Scientist: The target is a DUF3055 domain-containing protein from Marininema: MALDYLLDETEKPVVRHVCLAAKANRYDFSLIYTHKFYGGKTMVACLQSGKLLLMDTDDLITGEWVEKLGIEKDDVEIMKAFLQSALNDEVLRQEY

The starting nanobody, numbered sequentially along its chain, is: QVQLQESGGGLVQPGGSLRLSCAASGSISSSTTMGWYRQVPGKERELVATITSSGSTLFADSARGRFTISRGNAKNTVYLQMNNLKPEDTAVYYCWSVDIKRLSSGTWGQGTQVTVSS

This is the structural model for those sequences.
């Protein structure tokens, strides 16, 4: 059995760490703003669930992120608004 | 404390248009997102559209292409232009705002009824 690289890239992205106190829960995220991968999507890492998602604003409509990031029902609207802003932060992407 | 007042709801025939307005009273931060949700009796509120302070918009699939959202010059008023209305758009429409730097600041308006009846 041999190991071959299908992709081997190194990047020094901007990483934004946030701890958010919402109505129903606390959420600890790391947002990784990559320029080289995944069509400009942002990697959203949740410390509570240990899960990573690749997201852009189109993904906010489907609702898949709610379960995967462990968002409590009462917090969905405010988290959607937060992510709408955070996923569209062009300054962080340009200041690479 | 922000208070939200909706206006512009009413009865309209299918294919018609309505423009909803929402005015915020009190101090609105430069990091406030505003928008519209709607609720049909027996169902949960659902997103229609939101707009950030920088002008970025998000639309539910049911609204995309038919509705537009905008903010007034002072950014304390939000408008929803609804075109090509369908009976399934019948709902109570709620204005919503949140300062994304103070997420506990989320606030709902009282709601305005939109009825699309053939």
């Amino acid at each position: 059995m041999a190991l071959d690289y299908l992709l081997d890239e190194t990047e020094k992205p901007v990483v934004r760490h946030v701890c958010l106190a919402a109505k129903a829960n606390r959420y600890d995220f790391s947002l990784i703003y990559t320029h080289k991968f995944y069509g400009g999507k942002t990697m959203v890492a949740c410390l509570q669930s240990g899960k990573l998602l690749l997201m852009d604003t189109d993904d906010l409509i489907t609702g898949e992120w709610v379960e995967k990031l462990g968002i409590e029902k009462d917090d969905v609207e405010i988290m959607k608004a937060f992510l709408q802003s955070a996923l569209n932060d062009e300054v962080l992407r340009q200041e690479y | 404390q922000v208070q939200l007042q909706e206006s512009g709801g009413g009865l309209v025939q299918p294919g018609g248009s309505l423009r909803l307005s929402c005015a915020a009273s009190g101090s609105i931060s430069s990091s406030t997102t505003m928008g519209w949700y709607r609720q049909v009796p027996g169902k949960e509120r659902e997103l229609v559209a939101t707009i950030t302070s920088s002008g970025s918009t998000l639309f539910a699939d049911s609204a995309r292409g038919r509705f537009t959202i905008s903010r007034g010059n002072a950014k304390n008023t939000v408008y929803l232009q609804m075109n090509n209305l369908k009976p399934e758009d019948t709902a109570v429409y709620y204005c919503w705002s949140v300062d994304i730097k103070r997420l506990s600041s989320g606030t709902w308006g009282q709601g305005t009824q939109v009825t699309v009846s053939s």

Colleague: All the structures and outcomes here are computed, not measured in an experiment.

Scientist: The first mutant changes the binder's Leu58 to Ser in CDR2 and Leu103 to Trp in CDR3. What happens?

Colleague: It is predicted to bind far worse, so the starting design remains the template, the best design so far. There, Leu58 rests against the target's Leu60, Ile61, Lys80 and Gln84, and Leu103 against its Leu20 and Ile78. The mutant cannot be placed reliably, so its contacts are unknown. Serine may leave a gap and tryptophan may crowd its site, but this pair cannot separate the effects.

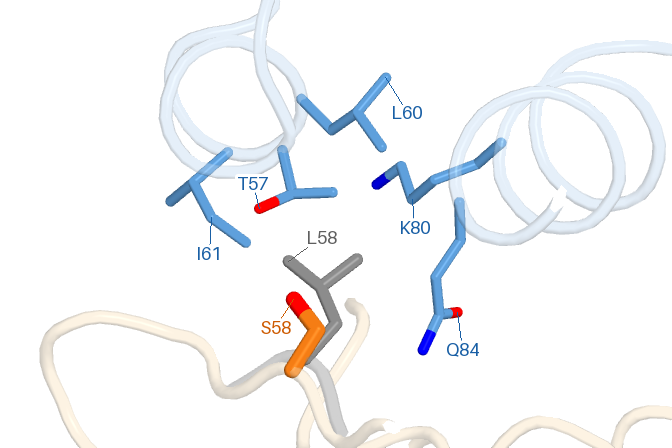
Leu58 to Ser is overlaid on the template's pose near the target's Leu60, Ile61, Lys80 and Gln84, with the old side chain gray, the new one orange and target residues blue. Dashes in these pictures mark polar contacts in a single prediction; some don't hold up in repeat predictions, and the text doesn't count them.

Scientist: What about Thr33 to Phe in CDR1, with Thr50 to Ile in CDR2?

Colleague: The predicted effect is strongly negative. In the template, Thr33 only grazes the target's Ala81 and Gln84, while Thr50 hydrogen-bonds to Gln84. No dependable complex emerges for the mutant. Isoleucine has no hydroxyl to offer, and phenylalanine may be too bulky beside the target's helix, so either could be responsible.

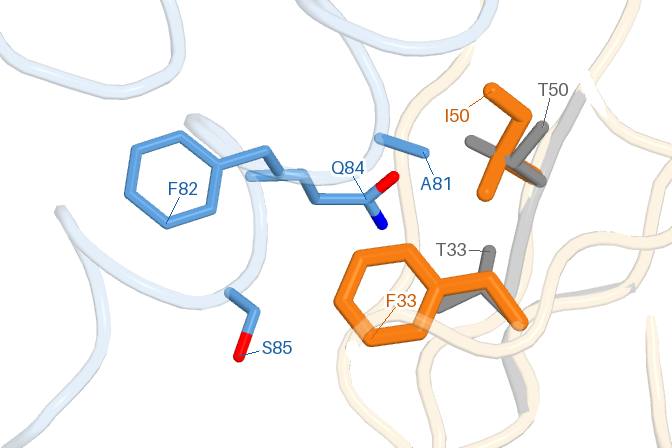
Thr33 to Phe and Thr50 to Ile are overlaid on the template's pose near the target's Ala81, Phe82, Gln84 and Ser85.

Scientist: And Thr33 to Lys, together with Thr52 to Ser in CDR2?

Colleague: That is a much poorer predicted binder, with no trustworthy binding position. Thr52 normally lies against the target's Gln84, and serine lacks its methyl group. Lysine puts a long, charged chain where Thr33 just brushes the helix. Both are plausible costs, and neither is isolated.

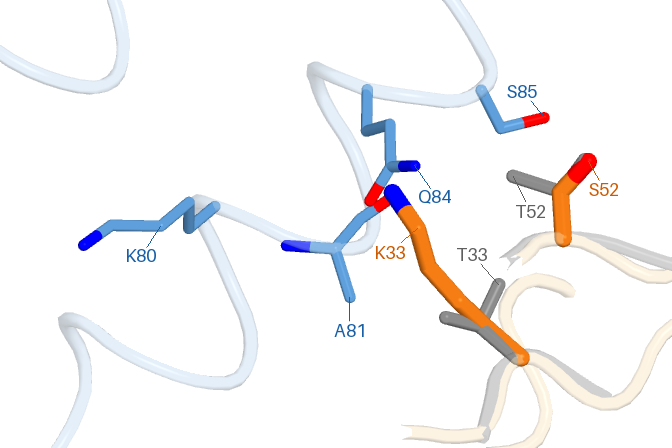
Thr33 to Lys and Thr52 to Ser are overlaid on the template's pose near the target's Lys80, Ala81, Gln84 and Ser85.

Scientist: How does Leu58 to Ser do by itself?

Colleague: It is expected to hurt badly, and again the model cannot settle on a complex. Leucine bridges the target's Leu60 and Ile61 on one helix and Lys80 and Gln84 on another, and a small polar serine probably cannot cover that largely greasy patch. This edit is enough for a large loss, so the first mutant tells us little about Trp103.

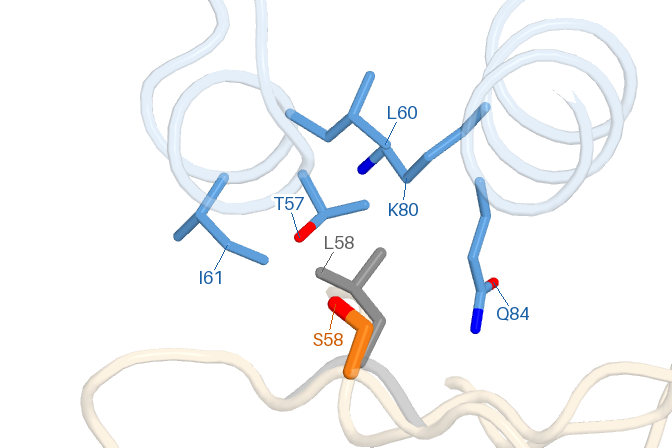
Leu58 to Ser is overlaid on the template's pose near the target's Leu60, Ile61, Lys80 and Gln84.

Scientist: What does Thr33 to Glu do?

Colleague: It is predicted to be very harmful. Threonine's contact with the target's Ala81 and Gln84 is light, yet with glutamate the placement becomes uncertain. Every mutant with a larger residue here fares badly, which suggests limited room, though only this one isolates the position.

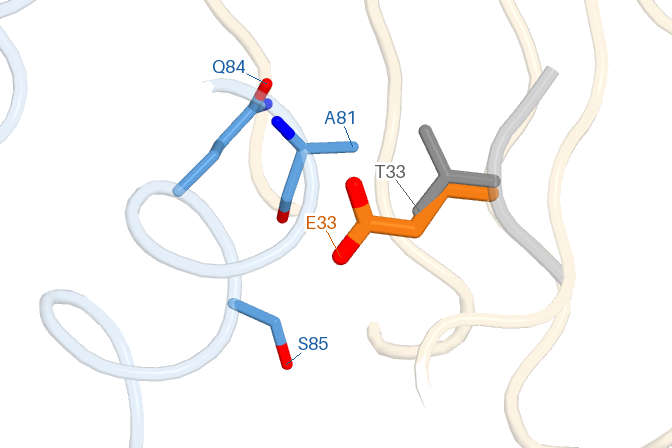
Thr33 to Glu is shown with the target's Ala81, Gln84 and Ser85.

Scientist: In CDR3, what comes of Val98 to Asn with Ile100 to Val?

Colleague: The pair is predicted to bind much worse. Both original residues skim the target's Ala81, and Ile100 also reaches Ser85. The mutant has no reliable arrangement to inspect, and such faint contacts don't explain so large a loss. The residues might help shape the loop, but that is a guess.

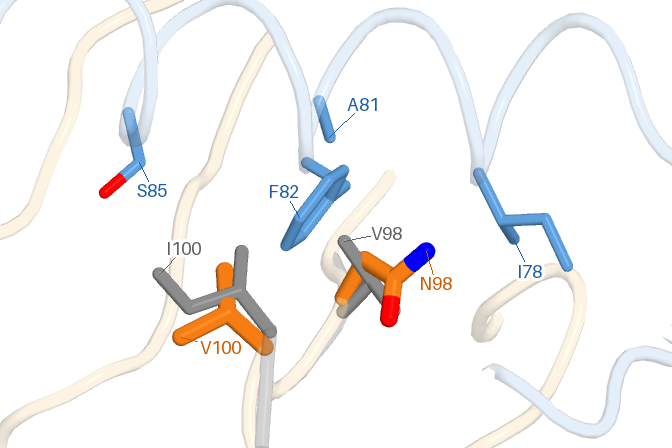
Val98 to Asn and Ile100 to Val are overlaid on the template's pose near the target's Ile78, Ala81, Phe82 and Ser85.

Scientist: Suppose CDR2 takes Thr57 to Met and Leu58 to Gly?

Colleague: The predicted effect is large and negative, with no credible docking. The binder's Thr57 has only a glancing contact with the target's Gln84. Glycine removes the whole side chain that covers the target's Leu60 and Ile61, and makes the backbone more flexible. Given the serine result, I suspect position 58, although methionine may contribute.

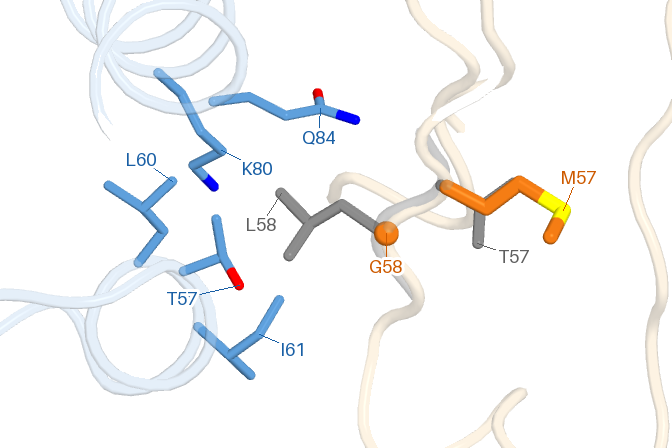
Thr57 to Met and Leu58 to Gly are overlaid on the template's pose near the target's Thr57, Leu60, Ile61, Lys80 and Gln84.

Scientist: What about Leu58 to Thr?

Colleague: This too is a far poorer predicted binder, and its position on the target is unresolved. Threonine has a methyl group, but it is shorter and more polar than leucine and branches next to the backbone. The patch around the target's Leu60 and Ile61 seems to need leucine's nonpolar reach.

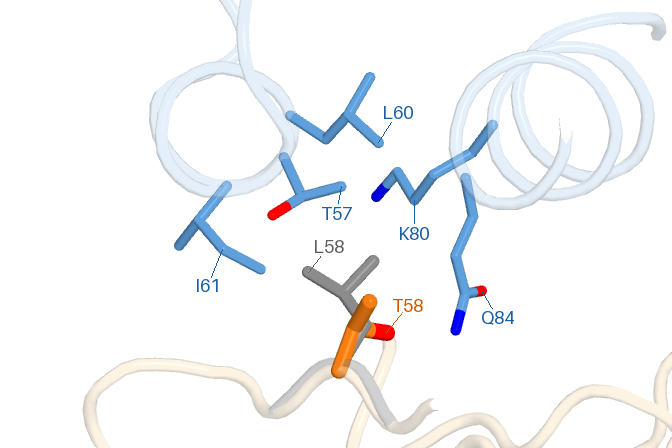
Leu58 to Thr is overlaid on the template's pose near the target's Leu60, Ile61, Lys80 and Gln84.

Scientist: And next door in CDR2, Phe59 to Trp?

Colleague: It is expected to hurt, though less severely. Phenylalanine and tryptophan both make only marginal contact with the target's Ile61. The larger ring gains nothing visible, and the contacts don't account for the decline.

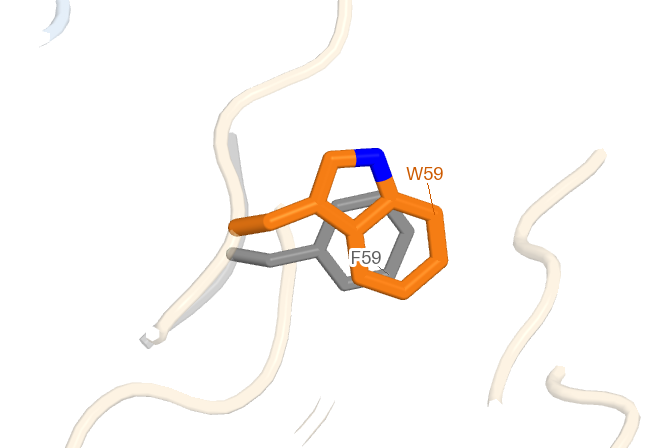
Phe59 to Trp is shown, with no target residue close enough to be drawn.

Scientist: How does Trp96 to Arg in CDR3 fare?

Colleague: It is predicted to bind far worse. The template's tryptophan lies across the target's Glu77, Ile78 and Ala81. Arginine could in principle pair with Glu77, but no convincing complex appears. A flexible, charged chain is probably a poor substitute for a broad ring against this helix.

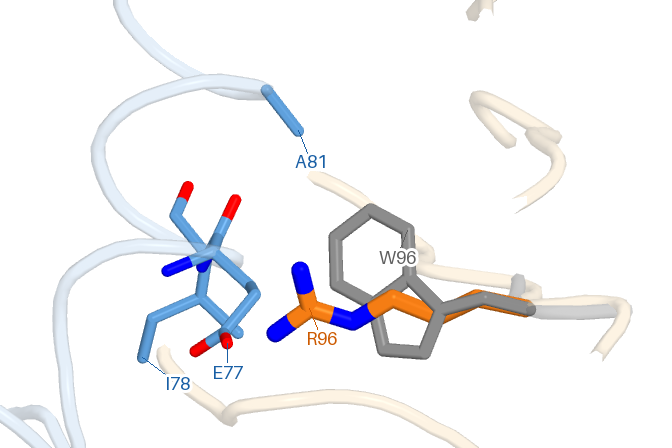
Trp96 to Arg is overlaid on the template's pose near the target's Glu77, Ile78 and Ala81.

Scientist: What follows from Ser56 to Tyr in CDR2, with Lys101 to Tyr in CDR3?

Colleague: Together they are predicted to be very harmful. Ser56 hydrogen-bonds to the target's Gln84 through its backbone, and it both touches and hydrogen-bonds to Asn88. Lys101 has no persistent contact with the target. With two new aromatic rings and no reliable model of their surroundings, the loss cannot be assigned to either edit.

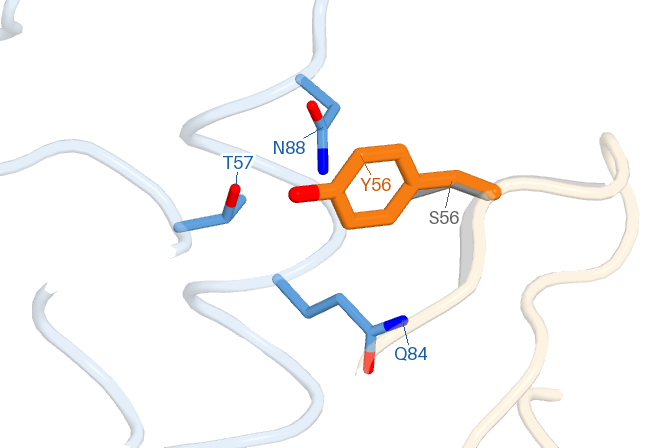
Ser56 to Tyr is overlaid on the template's pose near the target's Thr57, Gln84 and Asn88.

Scientist: And Ser56 to Asp with Leu58 to Asn?

Colleague: The predicted effect is again strongly negative, leaving the binder's placement in doubt. Asparagine is close to leucine in size but polar, which fits the idea that the target's Leu60 and Ile61 need a hydrophobic partner. Aspartate also brings a charge next to the target's Asn88, and its share is unknown.

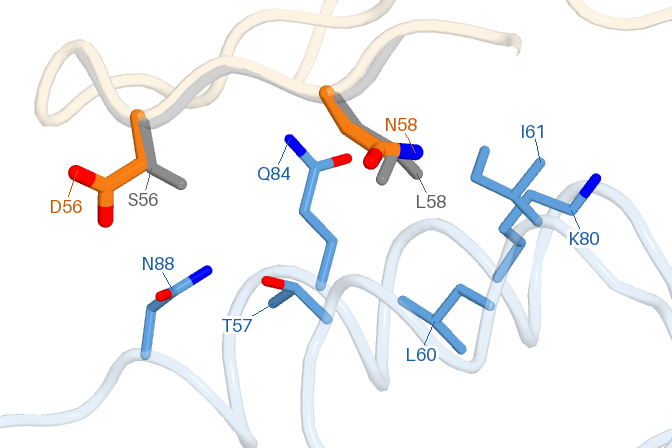
Ser56 to Asp and Leu58 to Asn are overlaid on the template's pose near the target's Leu60, Ile61, Lys80, Gln84 and Asn88.

Scientist: What does Trp96 to His give?

Colleague: A much poorer predicted binder. Histidine keeps only a faint touch on the target's Glu77 and loses Ile78 and Ala81. The binder's Val98 now settles against the target's Ile78, and Ile100 against Phe82, but that evidently doesn't compensate. Taken with arginine, this suggests the site needs a large, mostly nonpolar surface, and a small aromatic ring falls short.

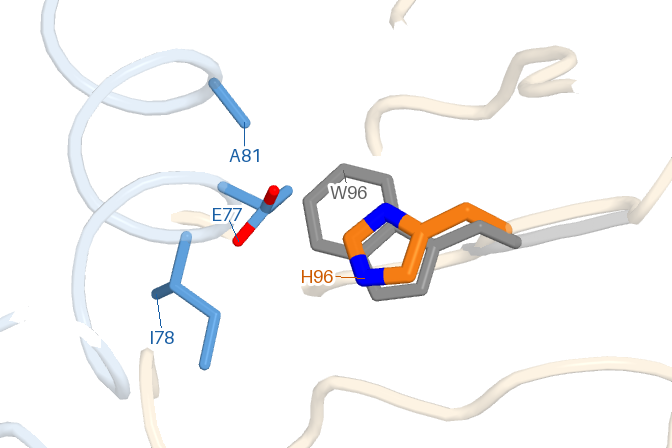
Trp96 to His is shown with the target's Glu77, Ile78 and Ala81.

Scientist: What about Ser56 to Asn?

Colleague: It is predicted to bind better, and it becomes the template. Asparagine keeps the backbone hydrogen bond to the target's Gln84, along with the packing and hydrogen bond at Asn88, and adds a side-chain hydrogen bond to Gln84. Its amide reaches farther than serine's hydroxyl and can both donate and accept, which probably suits those neighboring amides.

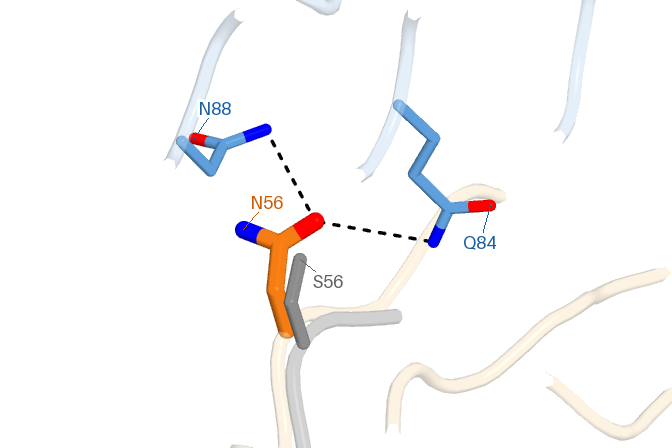
Ser56 to Asn is shown with the target's Gln84 and Asn88.

Scientist: On that template, what happens with Thr50 to Ser and Thr57 to Glu?

Colleague: The pair is predicted to be harmless but no real help, so it is not carried forward. Serine preserves the hydrogen bonds that Thr50 makes to the target's Gln84, suggesting that the methyl group is dispensable. Glu57 only brushes Gln84, as threonine does. Elsewhere, Asn56 loses its side-chain hydrogen bonds to Gln84 and Asn88, and Leu103 comes off the target's Ile78. The contacts don't explain why those losses cost so little, and they caution against leaning on any single bond.

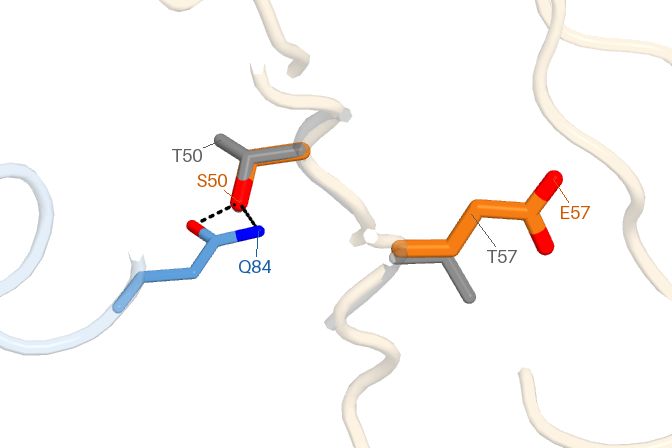
Thr50 to Ser and Thr57 to Glu are shown with the target's Gln84.

Scientist: And Asn56 to Tyr, with Gly106 to Ser in CDR3?

Colleague: That is a better predicted binder, and both edits enter the template. Tyr56 keeps the backbone hydrogen bond to the target's Gln84 and still rests on Asn88. It gives up asparagine's side-chain bonds, but reaches the target's Glu90, packing against it and forming a hydrogen bond. Ser106 lightly touches the target's Ile78, where glycine has no lasting contact.

Tyrosine's reach is a plausible reason for the gain, but neither edit is isolated. Tyr56 also appears in the very unfavorable mutant with Lys101 to Tyr, so its company seems to matter: Tyr101 may be harmful there, Ser106 may be helpful here, or both.

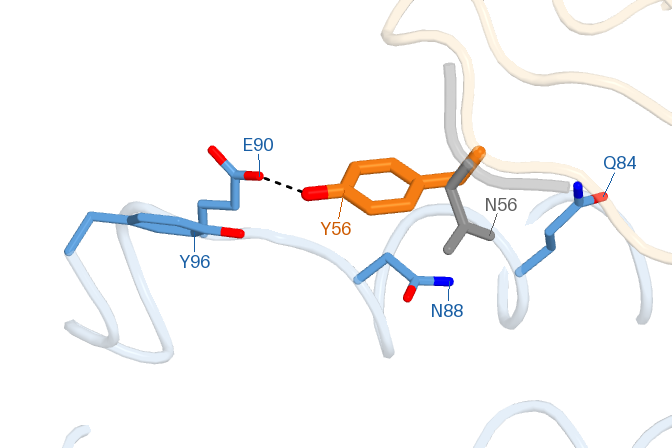
Asn56 to Tyr is shown with the target's Gln84, Asn88, Glu90 and Tyr96.

Scientist: Which design is best overall?

Colleague: That last mutant, which differs from the start by Ser56 to Tyr and Gly106 to Ser. It is predicted to bind better than the starting design, with moderate confidence in the modelled interface.

Its sequence is: QVQLQESGGGLVQPGGSLRLSCAASGSISSSTTMGWYRQVPGKERELVATITSSGYTLFADSARGRFTISRGNAKNTVYLQMNNLKPEDTAVYYCWSVDIKRLSSSTWGQGTQVTVSS

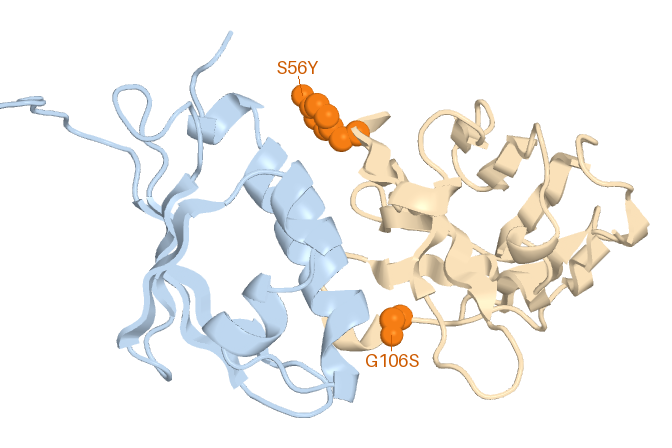
The final complex is shown with the target pale blue, the binder pale orange and the side chains that differ from the start as orange spheres.

Scientist: So what does this target want from a binder?

Colleague: The predictions favor covering the target's helical surface from Glu77 to Glu90 with hydrophobic packing and well-placed polar groups. The clearest needs are the binder's Leu58, over the target's Leu60, Ile61, Lys80 and Gln84, and Trp96, across Glu77, Ile78 and Ala81. Position 50 appears to suit a small hydroxyl residue facing Gln84. Position 56 offers room for improvement, with asparagine bonding to Gln84 and Asn88, or tyrosine reaching Glu90 when accompanied by Ser106.

Around these, the binder's Thr52 rests on the target's Gln84, Ile100 on Ser85, and Leu103 on Leu20 and Ile78. In the framework, Tyr37 and Trp108 meet the target's Glu77, and Glu44 forms a salt bridge with Lys73. None of these is edited alone, so their individual importance is uncertain.

The predictions argue against small or polar residues at 58, arginine or histidine at 96, and tryptophan at 59. They also disfavor glutamate, and probably other large side chains, at 33, as well as Asn98 combined with Val100, so even lightly touching positions need care.